Q: What is the target, and what is its binding site like?

A: It is an SPK domain-containing protein from Caenorhabditis bovis, possibly just one domain. The site is mostly helical, mixing hydrophobic, polar and charged side chains.

Q: The target sequence is: MYQRRISEIIDSVRGLLCEYNFSSQQHRYFVRLAQHKTLVDSYIKLKPHLGRSEIMREYDRIFTQYREKAIRTFSILHVSMHMGQTMPEDFMWALDNDLYEMCKCFDAVVVQMRGSHANFLL

The starting minibinder, with 86 residues, is: MSEPLEDFRFEPMDWNDPEAIDEYIRRFYAAKNAGKSPEQIRREAEATQRLFEDFFFGDDRLVAIGKALASLSPEEKEEVERELAA

This is the structural model for those sequences.
């Protein structure tokens, strides 16, 4: 029998949920935050190579607002851990919208720098 | 007035209103901190802040999982979410 890549991802997510004291019911939120961290990491690595431009200033503005929301989001998740209650679904929708806006802004930055080459992300 | 922590519940609120969220979080930590010394409160707040910083910006394991999830097709992402819900 061989393990799928999906099985390894699931085990890793479950391990981190346990380590951070998240309930299993919070898995969708955690997965979304993990995907968002990948975009944030890519942005941070790219930022020193960008000149100051209008799109970079707009991305910094959007990123700052999202970071403030993400910290508040995690604080509410921390509250739910202590109360044993599930996260409100409209809160998850708000997080999804913020992630979508970050993805759009990140794509615009990539286009400005190099165009559409898939492996250009430094 | 501090609410008992065991009675604290989620309330309907505008999740796009940062002041409402900040007020709700402040009420929660007031309840959590009730009866604790200033030194204990500071120590716990510092630990919580470190956890948030590690979770959002410092934990390489979260970056690795995020990259792995980004490599999945929409169908594979749905399977992961279904398995985690079970």

How are its variants judged?

A: Each is built on and compared with the best design so far, the current lead. All structures and changes in binding are predictions, not measurements. The starting design has no reliable bound pose.

Q: Does F56H/R61Y/E79K gain or lose affinity for the target?

A: It loses predicted affinity. The edits make binder position 56 more polar, remove one positive charge and reverse a negative one. Neither design docks convincingly, so contacts cannot explain the loss.

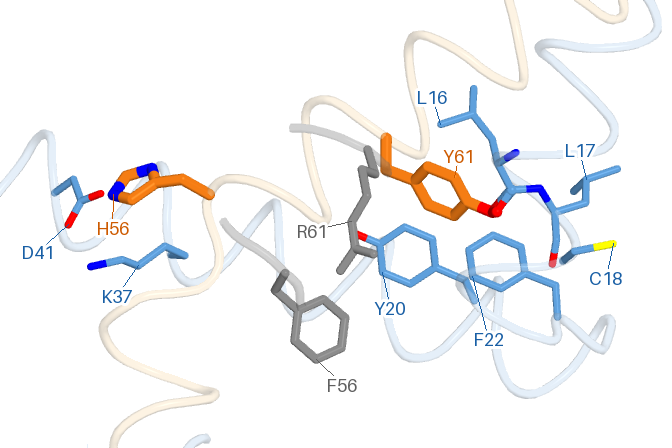
R61Y and F56H near target Y20 and K37, with the old binder laid onto the new pose (old side chains gray, new orange, target residues blue). Dashes in these pictures mark polar contacts in a single prediction; the discussion ignores those that don't recur across predictions.

Q: What is the verdict on F56L/I65R: a help, a hindrance or neither?

A: A predicted hindrance. Helix 2 loses an aromatic ring and helix 3 trades a hydrophobic side chain for a charge, with the pose still uncertain.

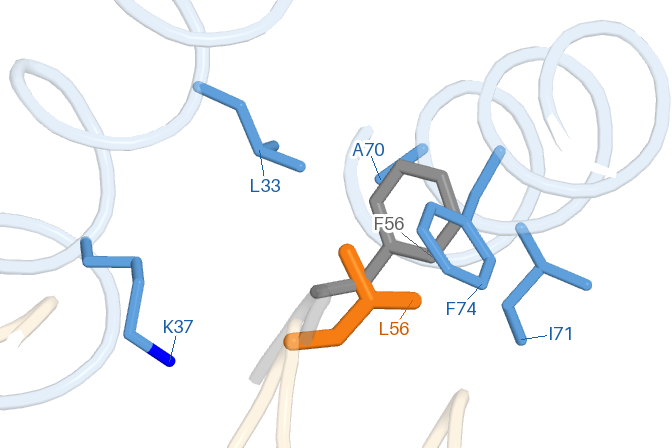
F56L beside target K37, I71 and F74.

Q: Any binding penalty from F52K/E83R?

A: None; it's a predicted bonus, and this becomes the current lead. A credible pose emerges. In helix 2, K52 lies against target F74 and S75, hydrogen-bonding to the serine. In helix 4, R83 touches target I10, hydrogen-bonds to S7 and makes a backbone hydrogen bond with R14. Long side chains with polar tips may suit these mixed surfaces, though neither edit is isolated.

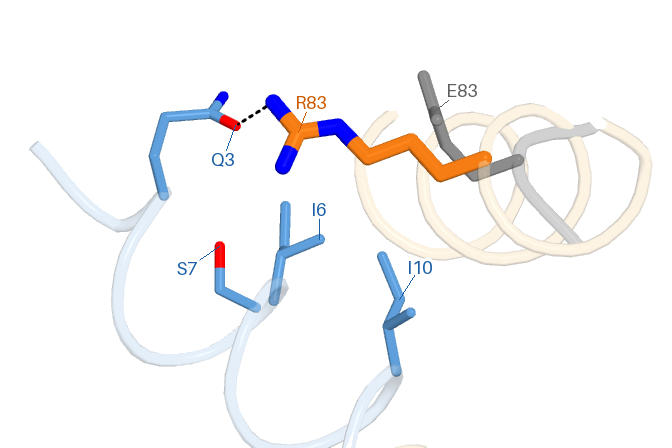
E83R beside target S7 and I10.

Q: Does F28Y/F56R weaken or strengthen the grip?

A: It weakens the modelled grip. In the current lead, F28 in helix 1 covers target V79, H82 and M83, while F56 meets target A70. Added polarity may suit these largely nonpolar contacts poorly, and the variant cannot be placed reliably.

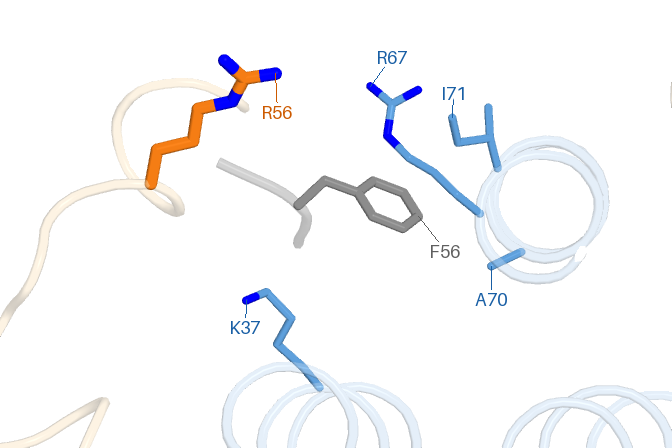
F56R near target K37 and A70, with the variant laid onto the earlier pose.

Q: Does F8V/V80P/E81H improve recognition of the target?

A: No, predicted recognition worsens sharply, leaving no clear pose. Binder F8 and E81 only graze the target in the current lead, whereas V80 rests on target I6. Proline may disrupt helix 4, though its effect is not separable.

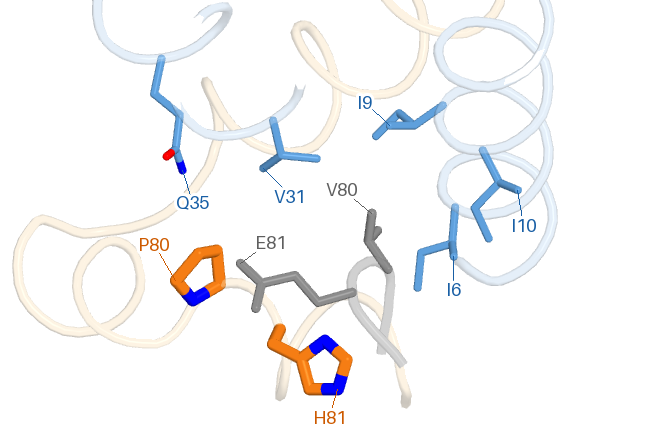
E81H and V80P near target I6 and V31, with the variant laid onto the earlier pose.

Q: Would L51F/F57P be a gain or a loss?

A: A predicted loss. Beforehand, binder L51 brushes target F74 and H78, and loop residue F57 leans on target R67. Extra bulk or a stiffer loop could interfere, but the variant's placement is too uncertain to tell.

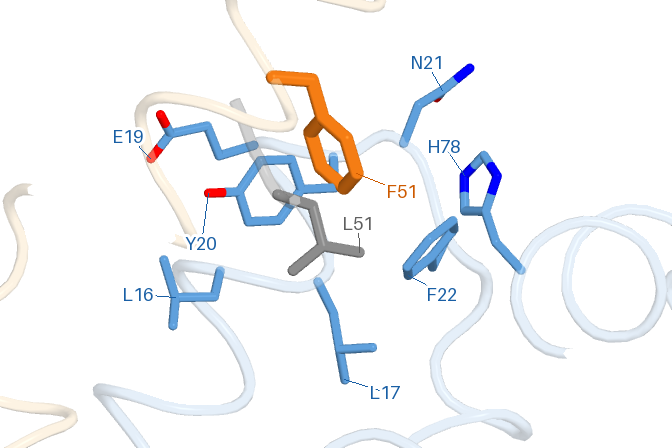
L51F near target Y20 and H78, with the variant laid onto the earlier pose.

Q: Does F28V/L62R gain or lose affinity?

A: It loses much predicted affinity and has no dependable pose. Valine offers less surface than F28 to target V79, H82 and M83. Arginine puts a charge where L62, in helix 3, meets hydrophobic target L16 and F30. Either could hurt.

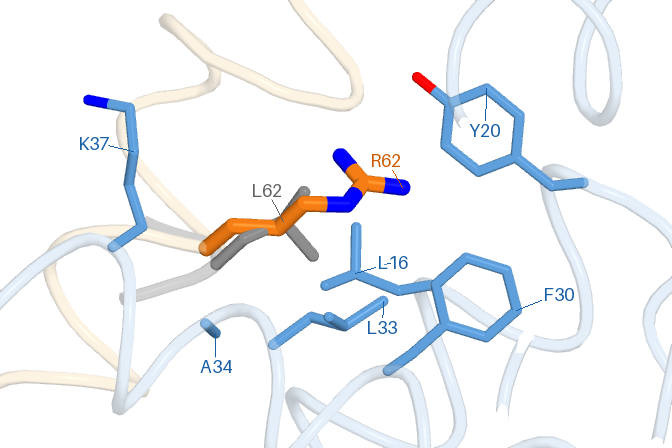
L62R among target L16, F30 and K37.

Q: Is Y24F/F57G/D59N a help, a hindrance or neither?

A: A large predicted help, making this the current lead. Without its hydroxyl, F24 in helix 1 reaches target V79 as well as I76. G57 gives up target R67, while N59 gains a hydrogen bond to target Y20 where aspartate has no steady partner. Elsewhere, binder F10 exchanges target I76 for M87, and binder W15 hydrogen-bonds to target D90. Better hydrophobic matching and a more flexible loop are plausible reasons, but the edits share the credit.

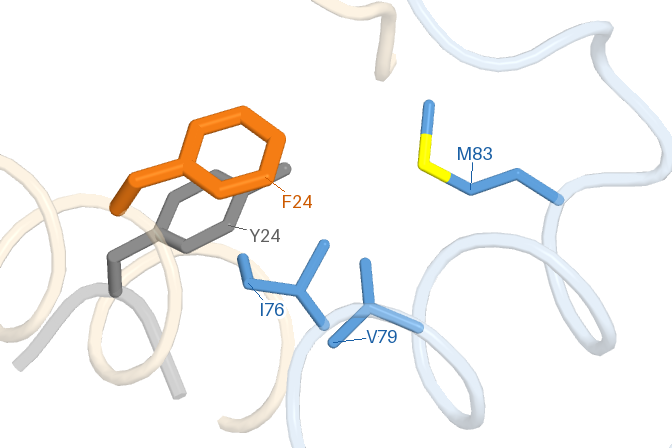
Y24F beside target I76, V79 and M83.

Q: Any binding penalty from S2A/L69I?

A: None predicted, and no bonus either, so the current lead stays. Binder position 2 has no lasting contact either way, and both leucine and its isomer at 69 sit against target V31 and Q35.

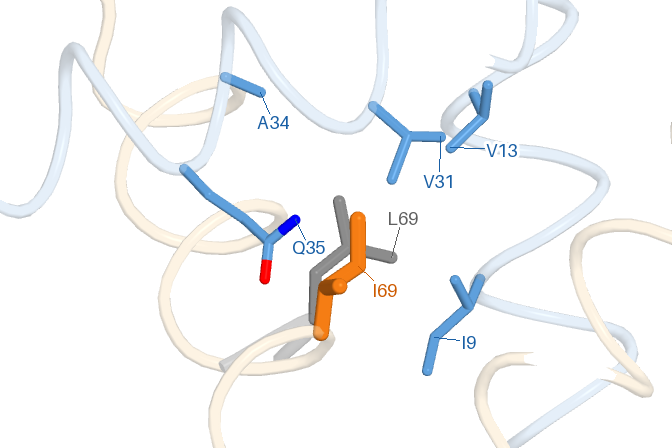
L69I beside target V31 and Q35.

Q: Does F28W/F55M weaken or strengthen the grip?

A: It greatly weakens the computed grip. W28 keeps the same partners as F28. In helix 2, M55 retains target Y20, F30 and L33 and adds F22, but loses K37 and F74. A flat ring may fill this aromatic pocket better than flexible methionine, although this variant cannot separate the edits.

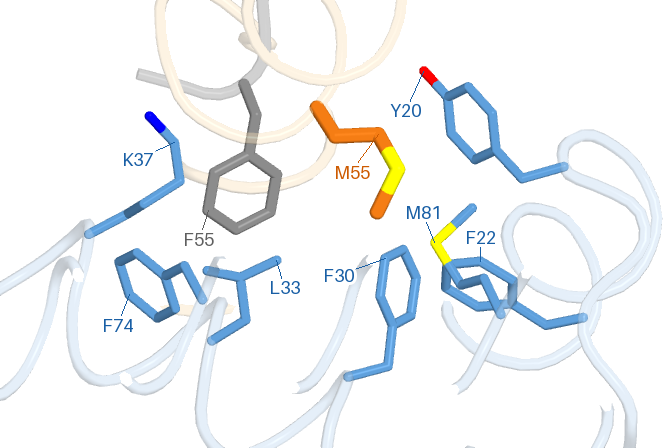
F55M among target Y20, F30, L33 and F74.

Q: Does F24P/K77N improve recognition?

A: No, predicted recognition is far worse. Binder position 24 loses target I76 and V79, and the shorter N77 loses the hydrogen bond to target Q35. Proline may also distort helix 1.

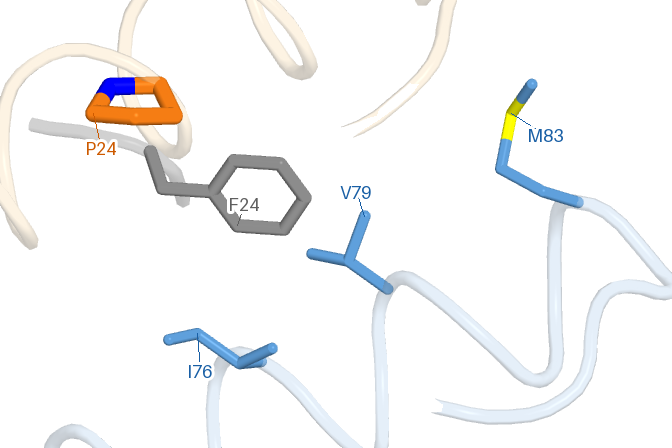
F24P beside target I76 and V79.

Q: Would F56H/L72F be a gain or a loss?

A: A large predicted loss, with no trustworthy pose. In the current lead, F56 nestles among target K37, A70, I71 and F74, and loop residue L72 touches target I9. Histidine may be too polar, or phenylalanine too bulky.

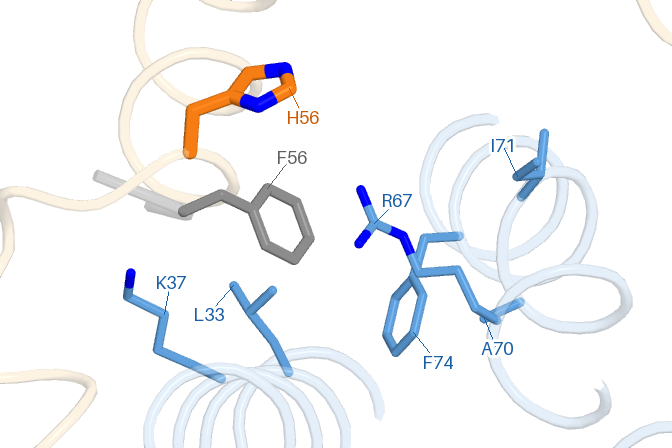
F56H among target K37, A70, I71 and F74.

Q: Does L51E/A70P/R83K gain or lose affinity?

A: It loses predicted affinity heavily. E51 trades packing against target Y20 and N21 for a hydrogen bond to H78. K83 keeps target I10 and R14 but lacks arginine's bond to S7. Binder position 70 hardly meets the target either way, yet proline may bend helix 3, where I65 loses target I9 and L16.

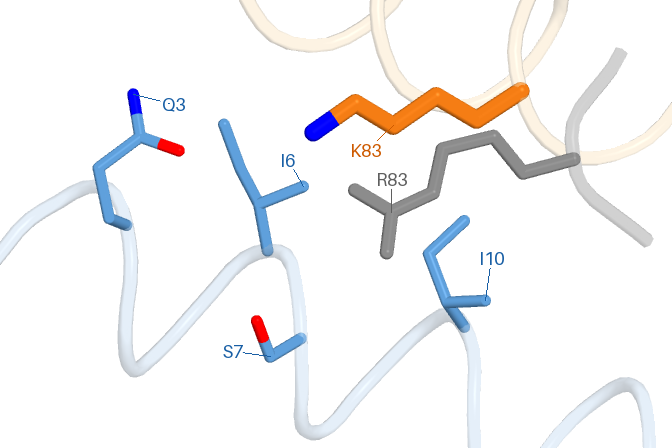
R83K beside target S7 and I10.

Q: What is the verdict on F24D/N59Q?

A: A major predicted hindrance, with docking unresolved. Aspartate puts a charge where F24 meets hydrophobic target I76 and V79, and the longer glutamine may misplace the hydrogen bond to target Y20.

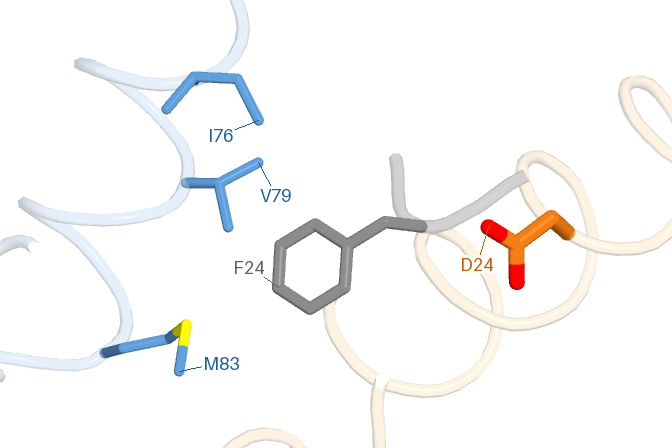
F24D near target I76 and V79, with the variant laid onto the earlier pose.

Q: Any binding penalty from I21V/F55I/F56L?

A: Yes, a large predicted penalty. V21 keeps target R72 but loses I76. I55 loses target F30 and K37 while adding F22. L56 loses target K37 and A70 while adding a backbone hydrogen bond to H36. All three side chains shrink, which probably loosens the packing.

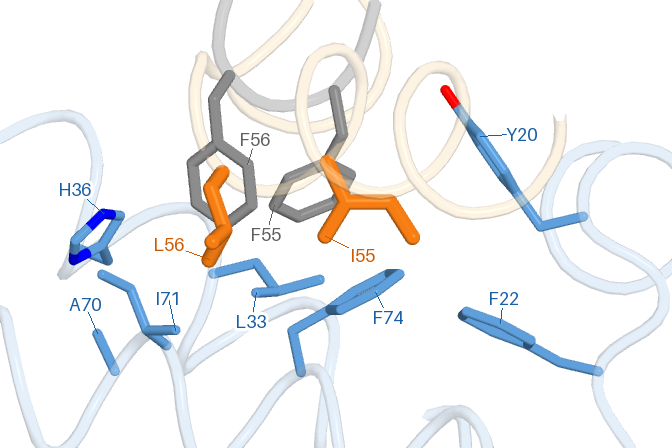
F55I and F56L among target Y20, L33, I71 and F74.

Q: Does F28W/L62A weaken or strengthen the grip?

A: Neither; the modelled grip is essentially unchanged, and the current lead stays. W28 still covers target V79, H82 and M83, and A62, like leucine, touches target K37. This tolerance suggests that methionine is the costlier edit in F28W/F55M.

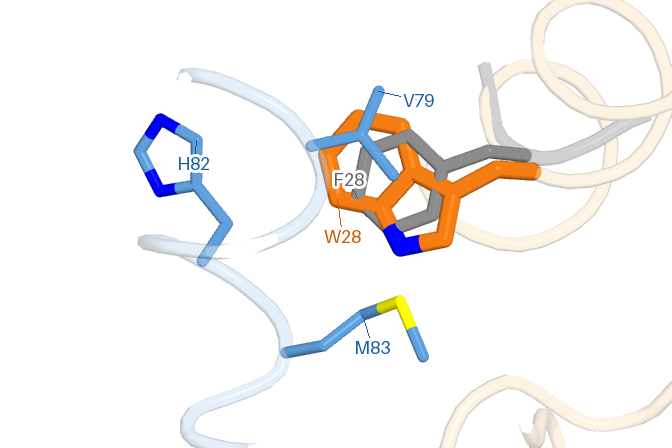
F28W beside target V79, H82 and M83.

Q: Does M13I/F55I improve recognition?

A: No, computed recognition falls steeply. Binder position 13 loses only a glancing contact with target D90, but I55 keeps just target L33 from the phenylalanine's pocket. Binder W15 also loses target P88 and its bond to D90. The missing ring is again a likely cause, though not isolated.

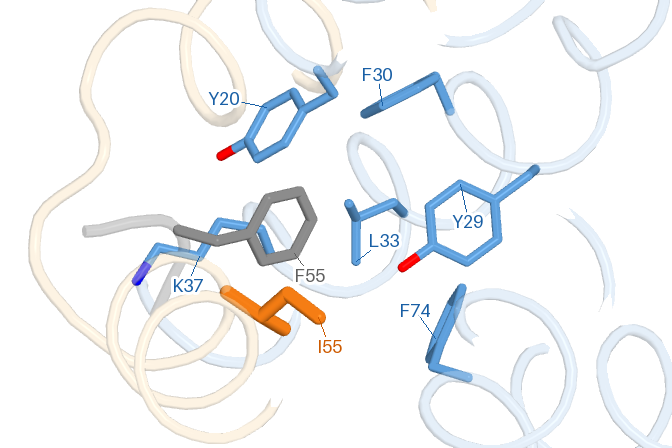
F55I among target Y20, F30, L33 and F74.

Q: Would K52R/L62K/L72E be a gain or a loss?

A: A severe predicted loss, without a settled pose. Arginine may disturb the fit of K52 against target I71, F74 and S75. Lysine at 62 could repel target K37, and glutamate replaces the leucine touching hydrophobic target I9.

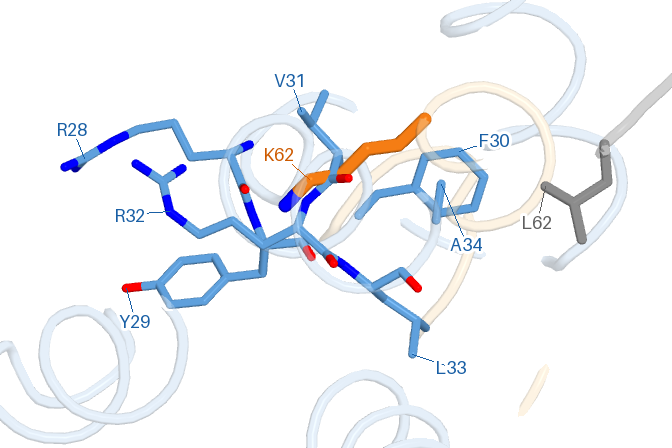
L62K near target F30, L33 and A34, with the variant laid onto the earlier pose.

Q: Does W15D/F56L/L84Y gain or lose affinity?

A: It loses a great deal of predicted affinity, and its placement becomes uncertain. In the current lead, loop residue W15 spans target I76, P88, D90 and F91; aspartate removes that broad surface and may repel D90. Binder position 56 loses its ring, and tyrosine may crowd the spot L84 fills among target I10, V13, R14 and H27.

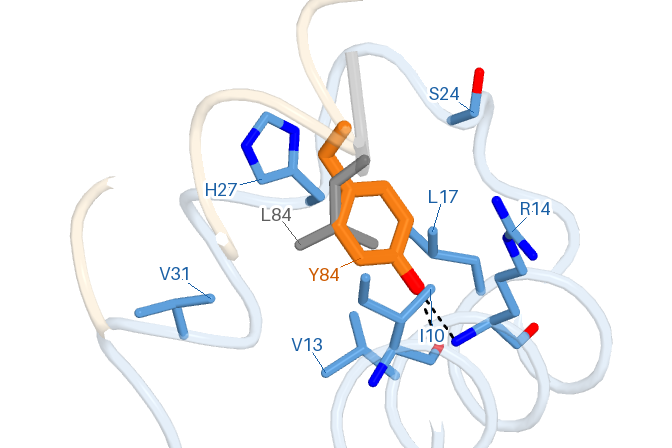
L84Y among target I10, V13, R14 and H27.

Q: Which design is best overall?

A: The one carrying Y24F/F52K/F57G/D59N/E83R, predicted to bind far better than the start, with a confidently modelled interface. Its sequence is: MSEPLEDFRFEPMDWNDPEAIDEFIRRFYAAKNAGKSPEQIRREAEATQRLKEDFFGGNDRLVAIGKALASLSPEEKEEVERRLAA

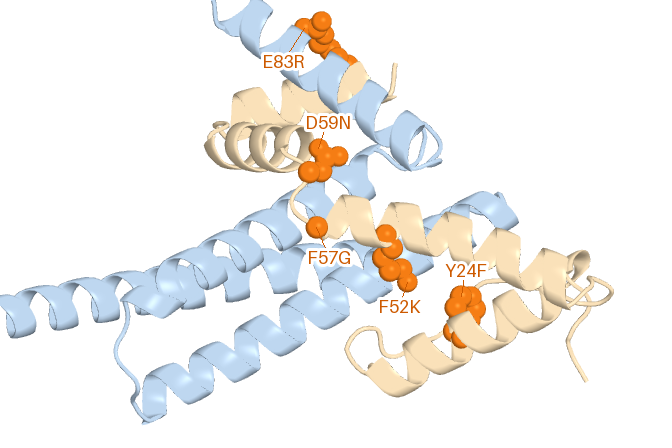
The final complex, with the target pale blue, the binder pale orange and side chains differing from the start as orange spheres.

Q: What does this target want from a binder?

A: The predictions favor broad hydrophobic packing. Binder F55 and F56 supply rings to the region around target Y20, F30, K37 and F74. Binder F10, W15, F24 and a phenylalanine or tryptophan at 28 cover the stretch from target I76 to F91. Aliphatic binder I65, L72, V80 and L84 line the helix bearing target I6, I9, I10 and V13.

They also favor hydrogen bonds from binder K52, N59 and R83 to target S75, Y20 and S7 respectively, with glycine at loop position 57. They disfavor prolines within helices, charges at hydrophobic contacts and loss of the phenylalanines at 55 and 56. Because every variant combines edits, each single-position preference remains an inference.